The target is an archaeal RNA 2',3'-cyclic phosphodiesterase.

Target sequence: MRCFIAIDVSNFFVEALDELSKIQGLKLVSPENLHITLKFLGEVEESKVEKIYESMRQALEKFDSFSISFRGMGVFPSLRYIRVIWVGVERNRERIIEMQKALERELEKLNFKREKKFSPHLTLARVKFLREKQKILKLISKFENVEFGELRVEKVRLKKSRLTPQGPIYTTVREICLQ

Starting minibinder sequence: SSPEDRALEVIDITTEELKKMVRFGLSFEAMAKRVLERVSGKSPEQIRLARLILKDVKTFIENHGHELEGL

A model of the two together, with the target as the first chain:
């Protein structure tokens, strides 16, 4: 099963998603699927789920719950070549990075490779083809300094993904509640 | 669409092309050769832009390739 570790996020981005919905070539993330990915695991055998859960428990035991804020809009990999349109994390961004590093140290013991670069972000849309780049650039400018909302990080989830014609379906396999 | 939008269509590497490269084990070199052939005979600026986009593709696959799972 295809797995990843994430923080699920409420839809603070209604206006941004509505504006993005008017641009050709984008695939918007469904509101129920909004999240911050901490670690992509790829293909995982069901027999490994308990070991992954134990790694999560060990990595996260030193973290209490905390609040984060969502601010600004950006892209990957660049403004020349846009594939992902995302919202940034501002408040406690460094705490998310620390959490991701703690997860990687434990998961490395299970032979999951460390990522070269980790940037806390929330994907709003992915680009199928780039036909209306100037419209995208205008929206990035519009939302550059917008504060979308705040979330209390209380739960970190092991998720599995199943692709369907209607898009990915994410389900929670395990969950760690922060104190 | 503008002349700039039409020029982008020539040098854009679509998500479907990226997925084929990742899914079927096509090398980055093979894709790069194909893109550079598409811009052969174009202006020096268009060729330079194509090379910058190829660098961006490599960076995207290395750092954010998992985003393709959502398409």
């Amino acid at each position: 099963m295809r797995c990843f570790i994430a923080i699920d996020v409420s839809n603070f981005f209604v206006e941004a998603l509505d504006e993005l919905s008017k641009i050709q070539g984008l695939k918007l993330v469904s509101p129920e699927n909004l999240h911050i990915t901490l670690k992509f695991l790829g293909e995982v055998e069901e027999s490994k789920v308990e070991k992954i859960y134990e790694s999560m428990r060990q990595a996260l035991e030193k973290f209490d719950s905390f609040s984060i804020s969502f601010r600004g809009m950006g892209v990957f990999p660049s403004l020349r070549y846009i594939r992902v349109i995302w919202v940034g994390v501002e408040r406690n961004r460094e705490r998310i990075i620390e959490m991701q590093k703690a997860l990687e140290r434990e998961l490395e013991k299970l032979n999951f490779k460390r990522e070269k670069k980790f940037s806390p972000h929330l994907t709003l849309a992915r680009v199928k083809f780039l036909r209306e780049k100037q419209k995208i650039l205008k929206l990035i400018s519009k939302f550059e300094n917008v504060e979308f909302g705040e979330l209390r990080v209380e739960k970190v989830r092991l998720k599995k993904s199943r692709l369907t014609p209607q898009g990915p379906i994410y389900t929670t396999v395990r969950e760690i509640c922060l104190q | 669409s503008s002349p700039e939008d039409r020029a982008l269509e020539v040098i854009d590497i679509t998500t479907e092309e990226l997925k084929k490269m990742v899914r079927f084990g096509l090398s980055f070199e093979a894709m790069a050769k194909r893109v550079l052939e598409r811009v052969s005979g174009k202006s020096p600026e268009q060729i330079r832009l194509a090379r910058l986009i190829l660098k961006d593709v490599k960076t995207f696959i290395e750092n954010h390739g998992h985003e393709l799972e959502g398409l």

Every structure and effect described here is a prediction, and none rests on a binding measurement.

What happens when the starting binder takes the swap Asp56Asn in its third helix? The swap is predicted to impair binding severely. Asp56 forms a salt bridge with the target's Arg80, hydrogen-bonds to Ser78 and lies against Pro77 and Tyr81. The mutant cannot be placed on the target with confidence, so its contacts are unknown. Asparagine is nearly the same size but neutral, which suggests that the negative charge matters here. The starting design remains the parent, the design on which the next mutant is built.

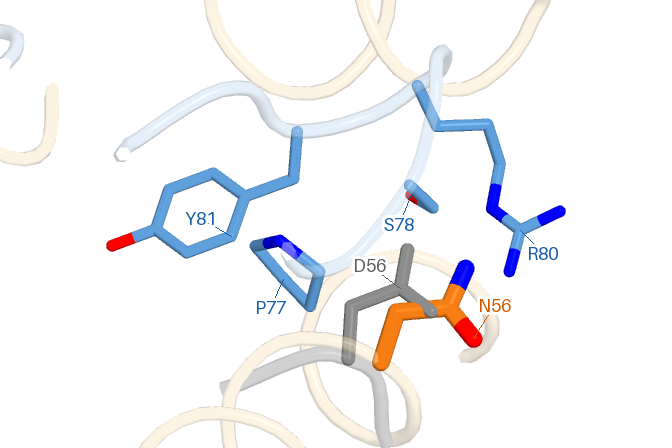
Asp56Asn overlaid on the parent's pose near Pro77, Ser78, Arg80 and Tyr81, with the old side chain gray, the new one orange and target residues blue. In every panel, a dashed line is a polar contact in that particular model; only those that persist from model to model count as bonds in the text.

How does the binder fare with Thr14Val, in its first helix? This mutant is predicted to improve binding. Thr14 only grazes the target's Arg83, whereas Val14 rests against Tyr81. Valine has a methyl in place of threonine's hydroxyl, which probably suits the aromatic ring.

The pose also shifts, so the gain may be spread over the helix. The binder's Ile11 now meets the target's Tyr81 and Leu130, and its Thr15 trades a hydrogen bond to the backbone of Val127 for one to Tyr81. The binder's Ile13 gives up a backbone hydrogen bond to Tyr81, and its Leu18 leaves Arg83. This mutant becomes the parent.

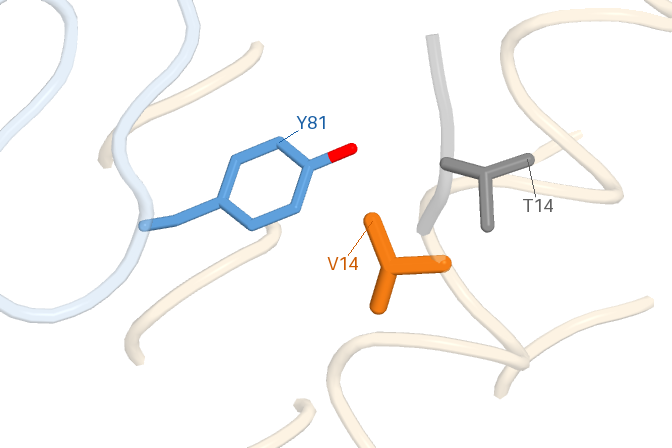
Thr14Val beside the target's Tyr81, with the earlier binder overlaid on the new pose.

What does Thr15Asp do at the next position in the binder? Predicted binding is about the same. Asp15 keeps the hydrogen bond that threonine makes to the target's Tyr81 and adds a salt bridge with Arg83. The cost of drawing a charged group out of water may offset the new pairing. The parent keeps Thr15.

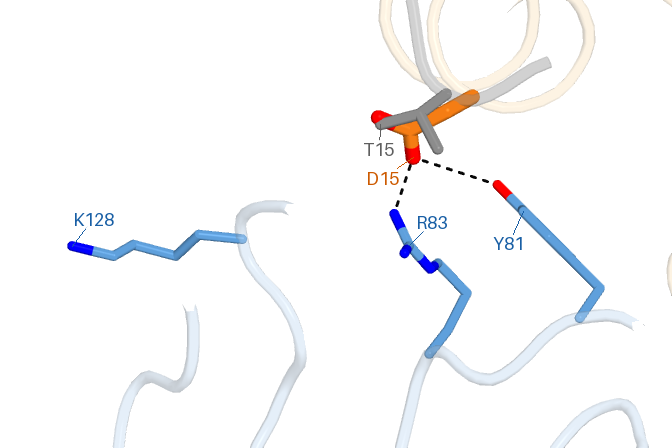
Thr15Asp with the target's Tyr81, Arg83 and Lys128.

What is the effect of His66Glu, late in the binder's third helix? The swap is predicted to leave binding essentially unchanged. Both histidine and glutamate lie against the target's Phe40, and elsewhere the binder's Asp56 picks up contact with Pro77. The new charge finds no salt-bridge partner, and the Phe40 contact apparently does not require a ring. His66 stays.

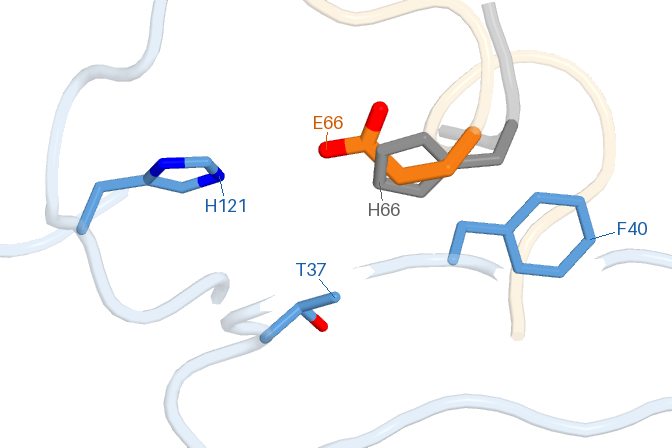
His66Glu near the target's Thr37, Phe40 and His121.

How does Glu4Ser, near the binder's amino terminus, affect binding? No real change is predicted. Glu4 just brushes the target's Gln134, and the shorter serine has no consistent contact with the target. There seems to be little to lose at this outlying position, and the parent stands.

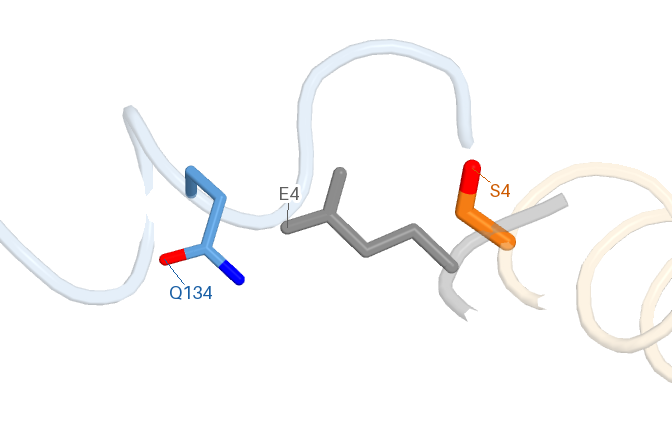
Glu4Ser and the target's Gln134.

What follows from Glu67Lys in the binder's third helix? The mutant is predicted to impair binding drastically. Glu67 hydrogen-bonds to the target's His121 and Thr123, touches Val84, and engages Arg126 through both a salt bridge and a backbone hydrogen bond. With lysine, no reliable bound arrangement emerges. A likely reason is that lysine cannot accept hydrogen bonds as a carboxylate does, and it brings a positive charge toward an arginine. Glu67 is retained.

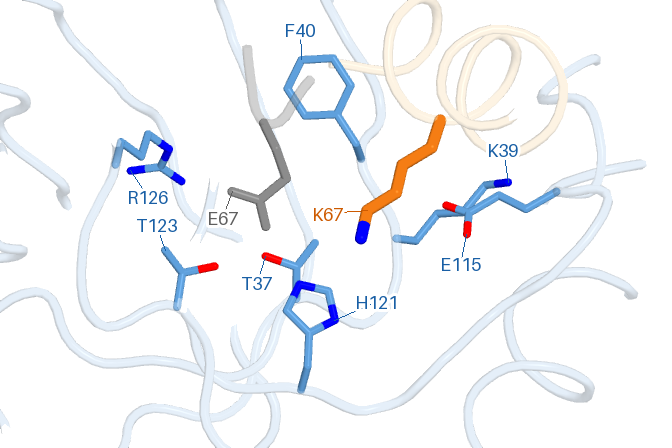
Glu67Lys overlaid on the parent's pose, among the target's Thr37, Lys39, Phe40, Glu115, His121, Thr123 and Arg126.

What does the binder's first helix make of Val14Ile? Binding is expected to hold steady. Isoleucine sits against the target's Tyr81 just as valine does. Both are branched and nonpolar, and the extra carbon reaches no new partner, so either seems adequate. The parent keeps Val14.

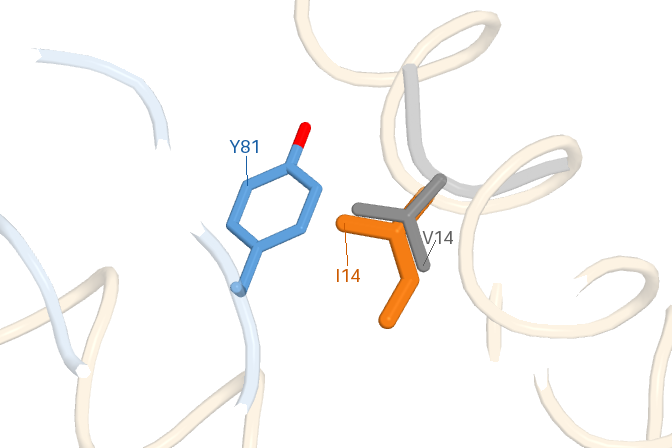
Val14Ile next to the target's Tyr81.

What comes of Phe60Tyr, in the middle of the binder's third helix? This swap is predicted to impair binding. Like phenylalanine, tyrosine lies against the target's Phe76 and Pro77. Farther along the binder, however, Glu67 loses contact with the target's Val84, and Leu71 loses a backbone hydrogen bond to Tyr170. The added hydroxyl may fit this nonpolar patch poorly and nudge the end of the helix. Phe60 stays.

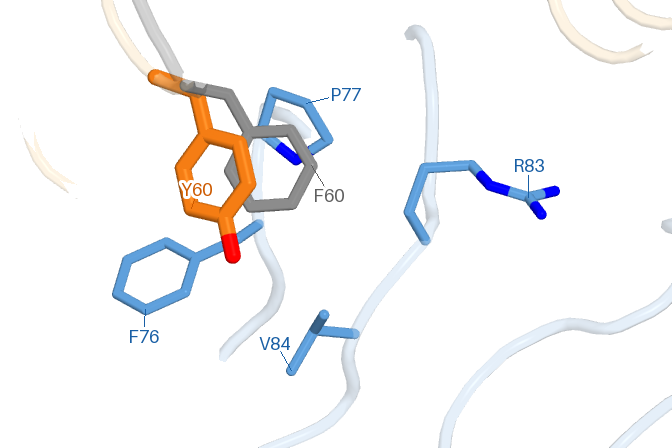
Phe60Tyr with the target's Phe76, Pro77, Arg83 and Val84.

And what of Phe60Ala at the same position? It too is predicted to impair binding. Alanine still touches the target's Phe76 and Pro77, but a methyl group presumably covers much less of them than a ring does.

Nearby contacts rearrange as well. The binder's Glu67 leaves the target's Val84 and gains contact with Phe76 and His121, while its Leu68 meets Arg83. The binder's Leu71 loses both its contact with Thr37 and its backbone hydrogen bond to Tyr170. The parent is unchanged.

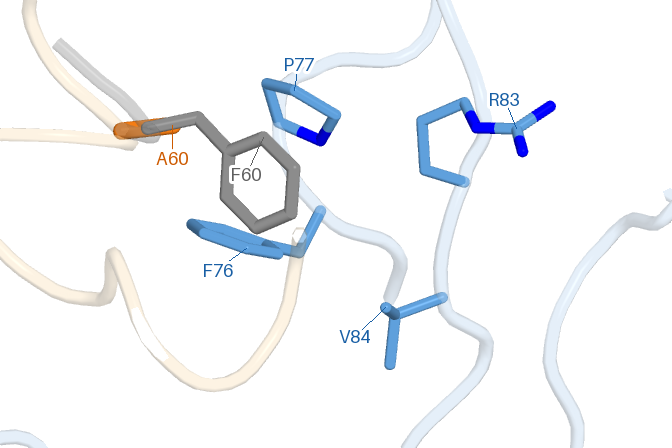
Phe60Ala with the target's Phe76, Pro77, Arg83 and Val84.

How does Gly70Asn play out in the binder's short tail? The prediction is for much the same binding. Gly70 makes a backbone hydrogen bond to the target's Arg2, whereas Asn70 lies against Arg126 and hydrogen-bonds to it. Meanwhile the binder's Leu71 loses touch with the target's His35. Exchanging one arginine partner for another looks like an even trade, and Gly70 remains.

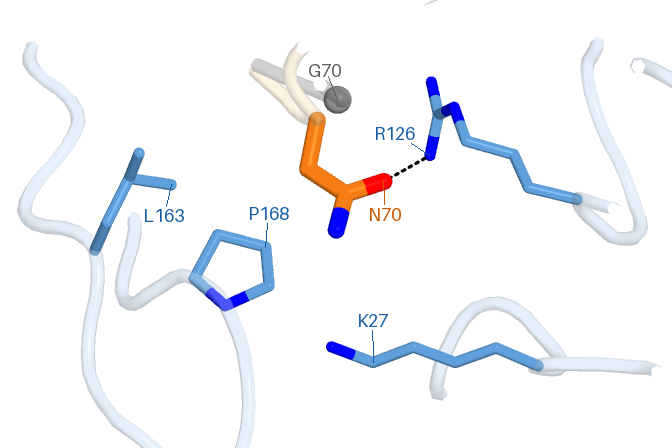
Gly70Asn among the target's Lys27, Arg126, Leu163 and Pro168.

What happens with Leu8Ala in the binder's first helix? Predicted binding hardly moves. Leu8 makes only glancing contact with the target's Leu130, and alanine has no lasting contact at all. Although two leucines could pack well together, this pair apparently contributes little. The swap is not carried forward.

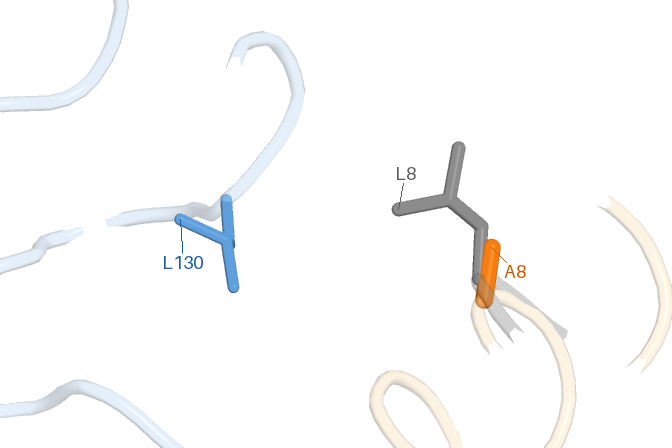
Leu8Ala and the target's Leu130.

What does Thr15Val do in the same helix? It is predicted to impair binding sharply. Val15 touches the target's Tyr81 but cannot make threonine's side-chain hydrogen bond to it. A new hydrogen bond from the binder's Asn63 to the backbone of the target's Lys117 does not compensate.

Because valine and threonine are so alike in shape, the missing hydroxyl is the likely cause, and this fits the tolerance for aspartate here. The same swap that helps at position 14 therefore hurts one residue later. Thr15 is kept.

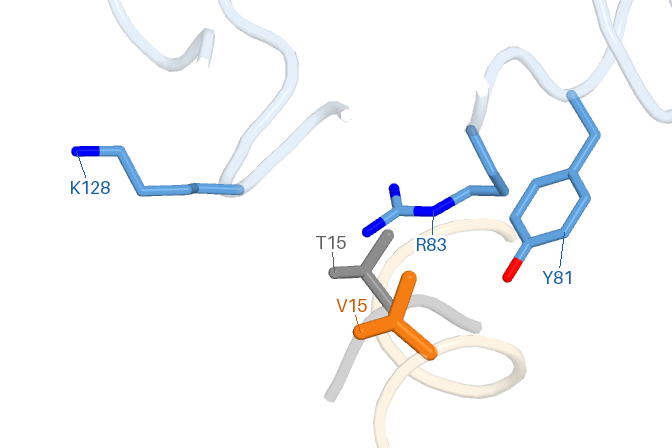
Thr15Val with the target's Tyr81, Arg83 and Lys128.

How does the binder respond to Phe60Asn? A large impairment of binding is predicted. Asparagine stays against the target's Phe76 and Pro77, but sets a polar amide on a nonpolar surface. The binder's Glu67 again leaves Val84, and in the first helix Ile11 and Leu18 lose the target's Leu130 and Tyr81, respectively. New contacts from the binder's Glu67 to His121 and its Leu68 to Arg83 do not make up the loss.

Tyrosine adds polarity, alanine removes bulk, and asparagine does both and fares worst. The position thus seems to need both size and nonpolar character, and Phe60 remains.

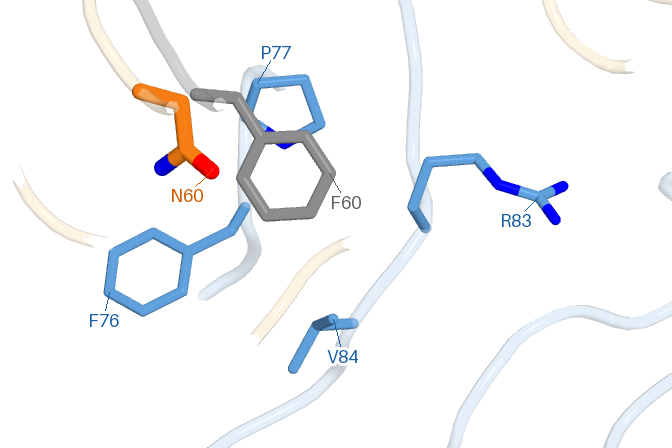
Phe60Asn with the target's Phe76, Pro77, Arg83 and Val84.

What is the result of Thr15Met in the binder's first helix? The swap is predicted to impair binding greatly. Methionine reaches the target's Tyr81, Val127 and Phe129, but gives up threonine's hydrogen bond to Tyr81. Elsewhere, the binder's Asp56 and Phe60 gain contact with Pro77 and Arg83, respectively, while its Leu71 loses the backbone hydrogen bond to Tyr170. As with valine, nonpolar contact seems a poor substitute for a hydrogen-bonding oxygen here, even when it is more extensive. The parent keeps Thr15.

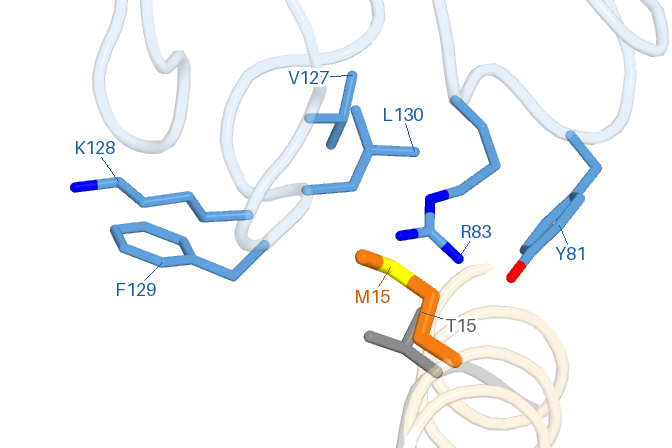
Thr15Met among the target's Tyr81, Arg83, Val127, Lys128, Phe129 and Leu130.

What does Leu8Gln bring to the same helix? This swap is predicted to improve binding. Where leucine only skims the target's Leu130, glutamine hydrogen-bonds to that residue's backbone and lies against Arg131. The binder's Leu18 also regains contact with the target's Arg83, and its Asp56 with Pro77. Since alanine makes no difference here, the benefit probably comes from what glutamine adds, a polar group with enough reach to meet the target's loop. This mutant becomes the parent.

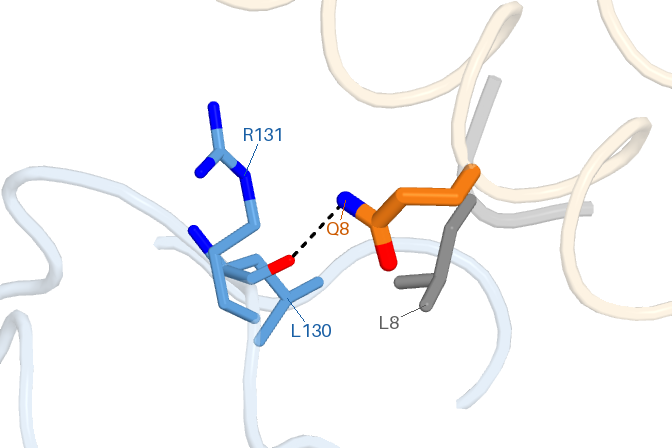
Leu8Gln beside the target's Leu130 and Arg131.

What happens with Ile53Pro in the binder's third helix? Binding is predicted to be badly impaired. Ile53 rests on the target's Tyr81, whereas proline merely grazes Arg80. The first helix suffers too: the binder's Gln8 loses contact with the target's Arg131, Asp12 loses its salt bridge to that arginine, and Thr15 loses a backbone hydrogen bond to Tyr81. Proline lacks the backbone NH that a helix relies on, so distortion may compound the lost packing, though this mutant cannot separate the two effects. Ile53 stays.

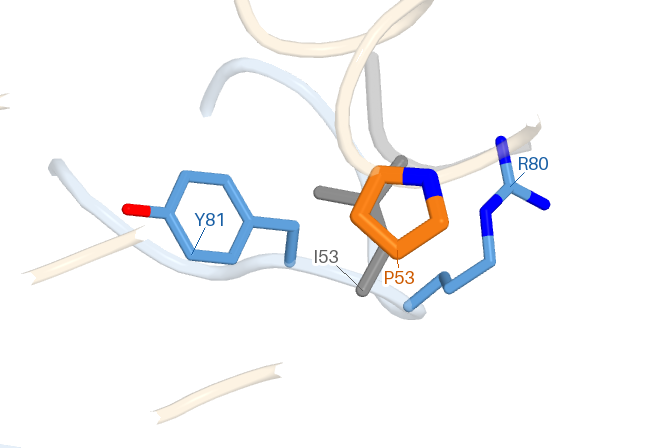
Ile53Pro near the target's Arg80 and Tyr81.

The best design overall carries Thr14Val and Leu8Gln. It is predicted to bind far better than the starting design, and its interface is modelled with confidence.

Final minibinder sequence: SSPEDRAQEVIDIVTEELKKMVRFGLSFEAMAKRVLERVSGKSPEQIRLARLILKDVKTFIENHGHELEGL

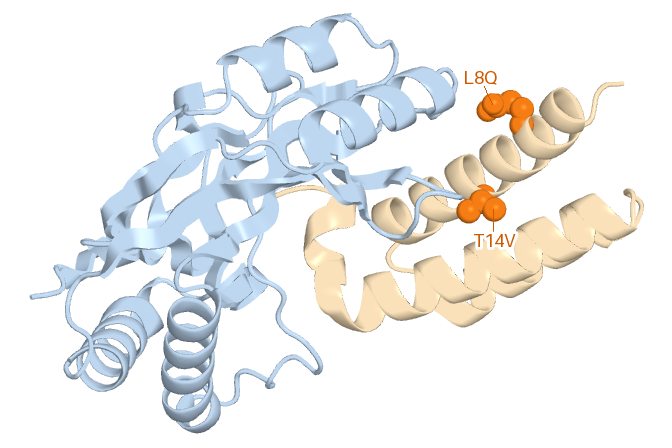
The whole final complex, with the target pale blue, the binder pale orange and the side chains that differ from the start as orange spheres.

Against this target, the predictions favor acidic side chains at binder positions 56 and 67: aspartate for the target's Arg80 and Ser78, and glutamate for its His121, Thr123 and Arg126. Between them, position 60 does best with phenylalanine against the target's Phe76, Pro77 and Val84. Around the target's Tyr81, they favor valine or isoleucine at binder position 14, isoleucine at 53, and a hydrogen-bonding threonine or aspartate at 15. At binder position 8, they favor glutamine, which reaches the backbone of the target's Leu130.

Binder positions 4, 66 and 70 tolerate the swaps tried, without gain. The predictions argue against neutralizing Asp56, reversing the charge of Glu67, making position 15 nonpolar, shrinking Phe60 or adding polarity to it, and putting proline into the helix at position 53.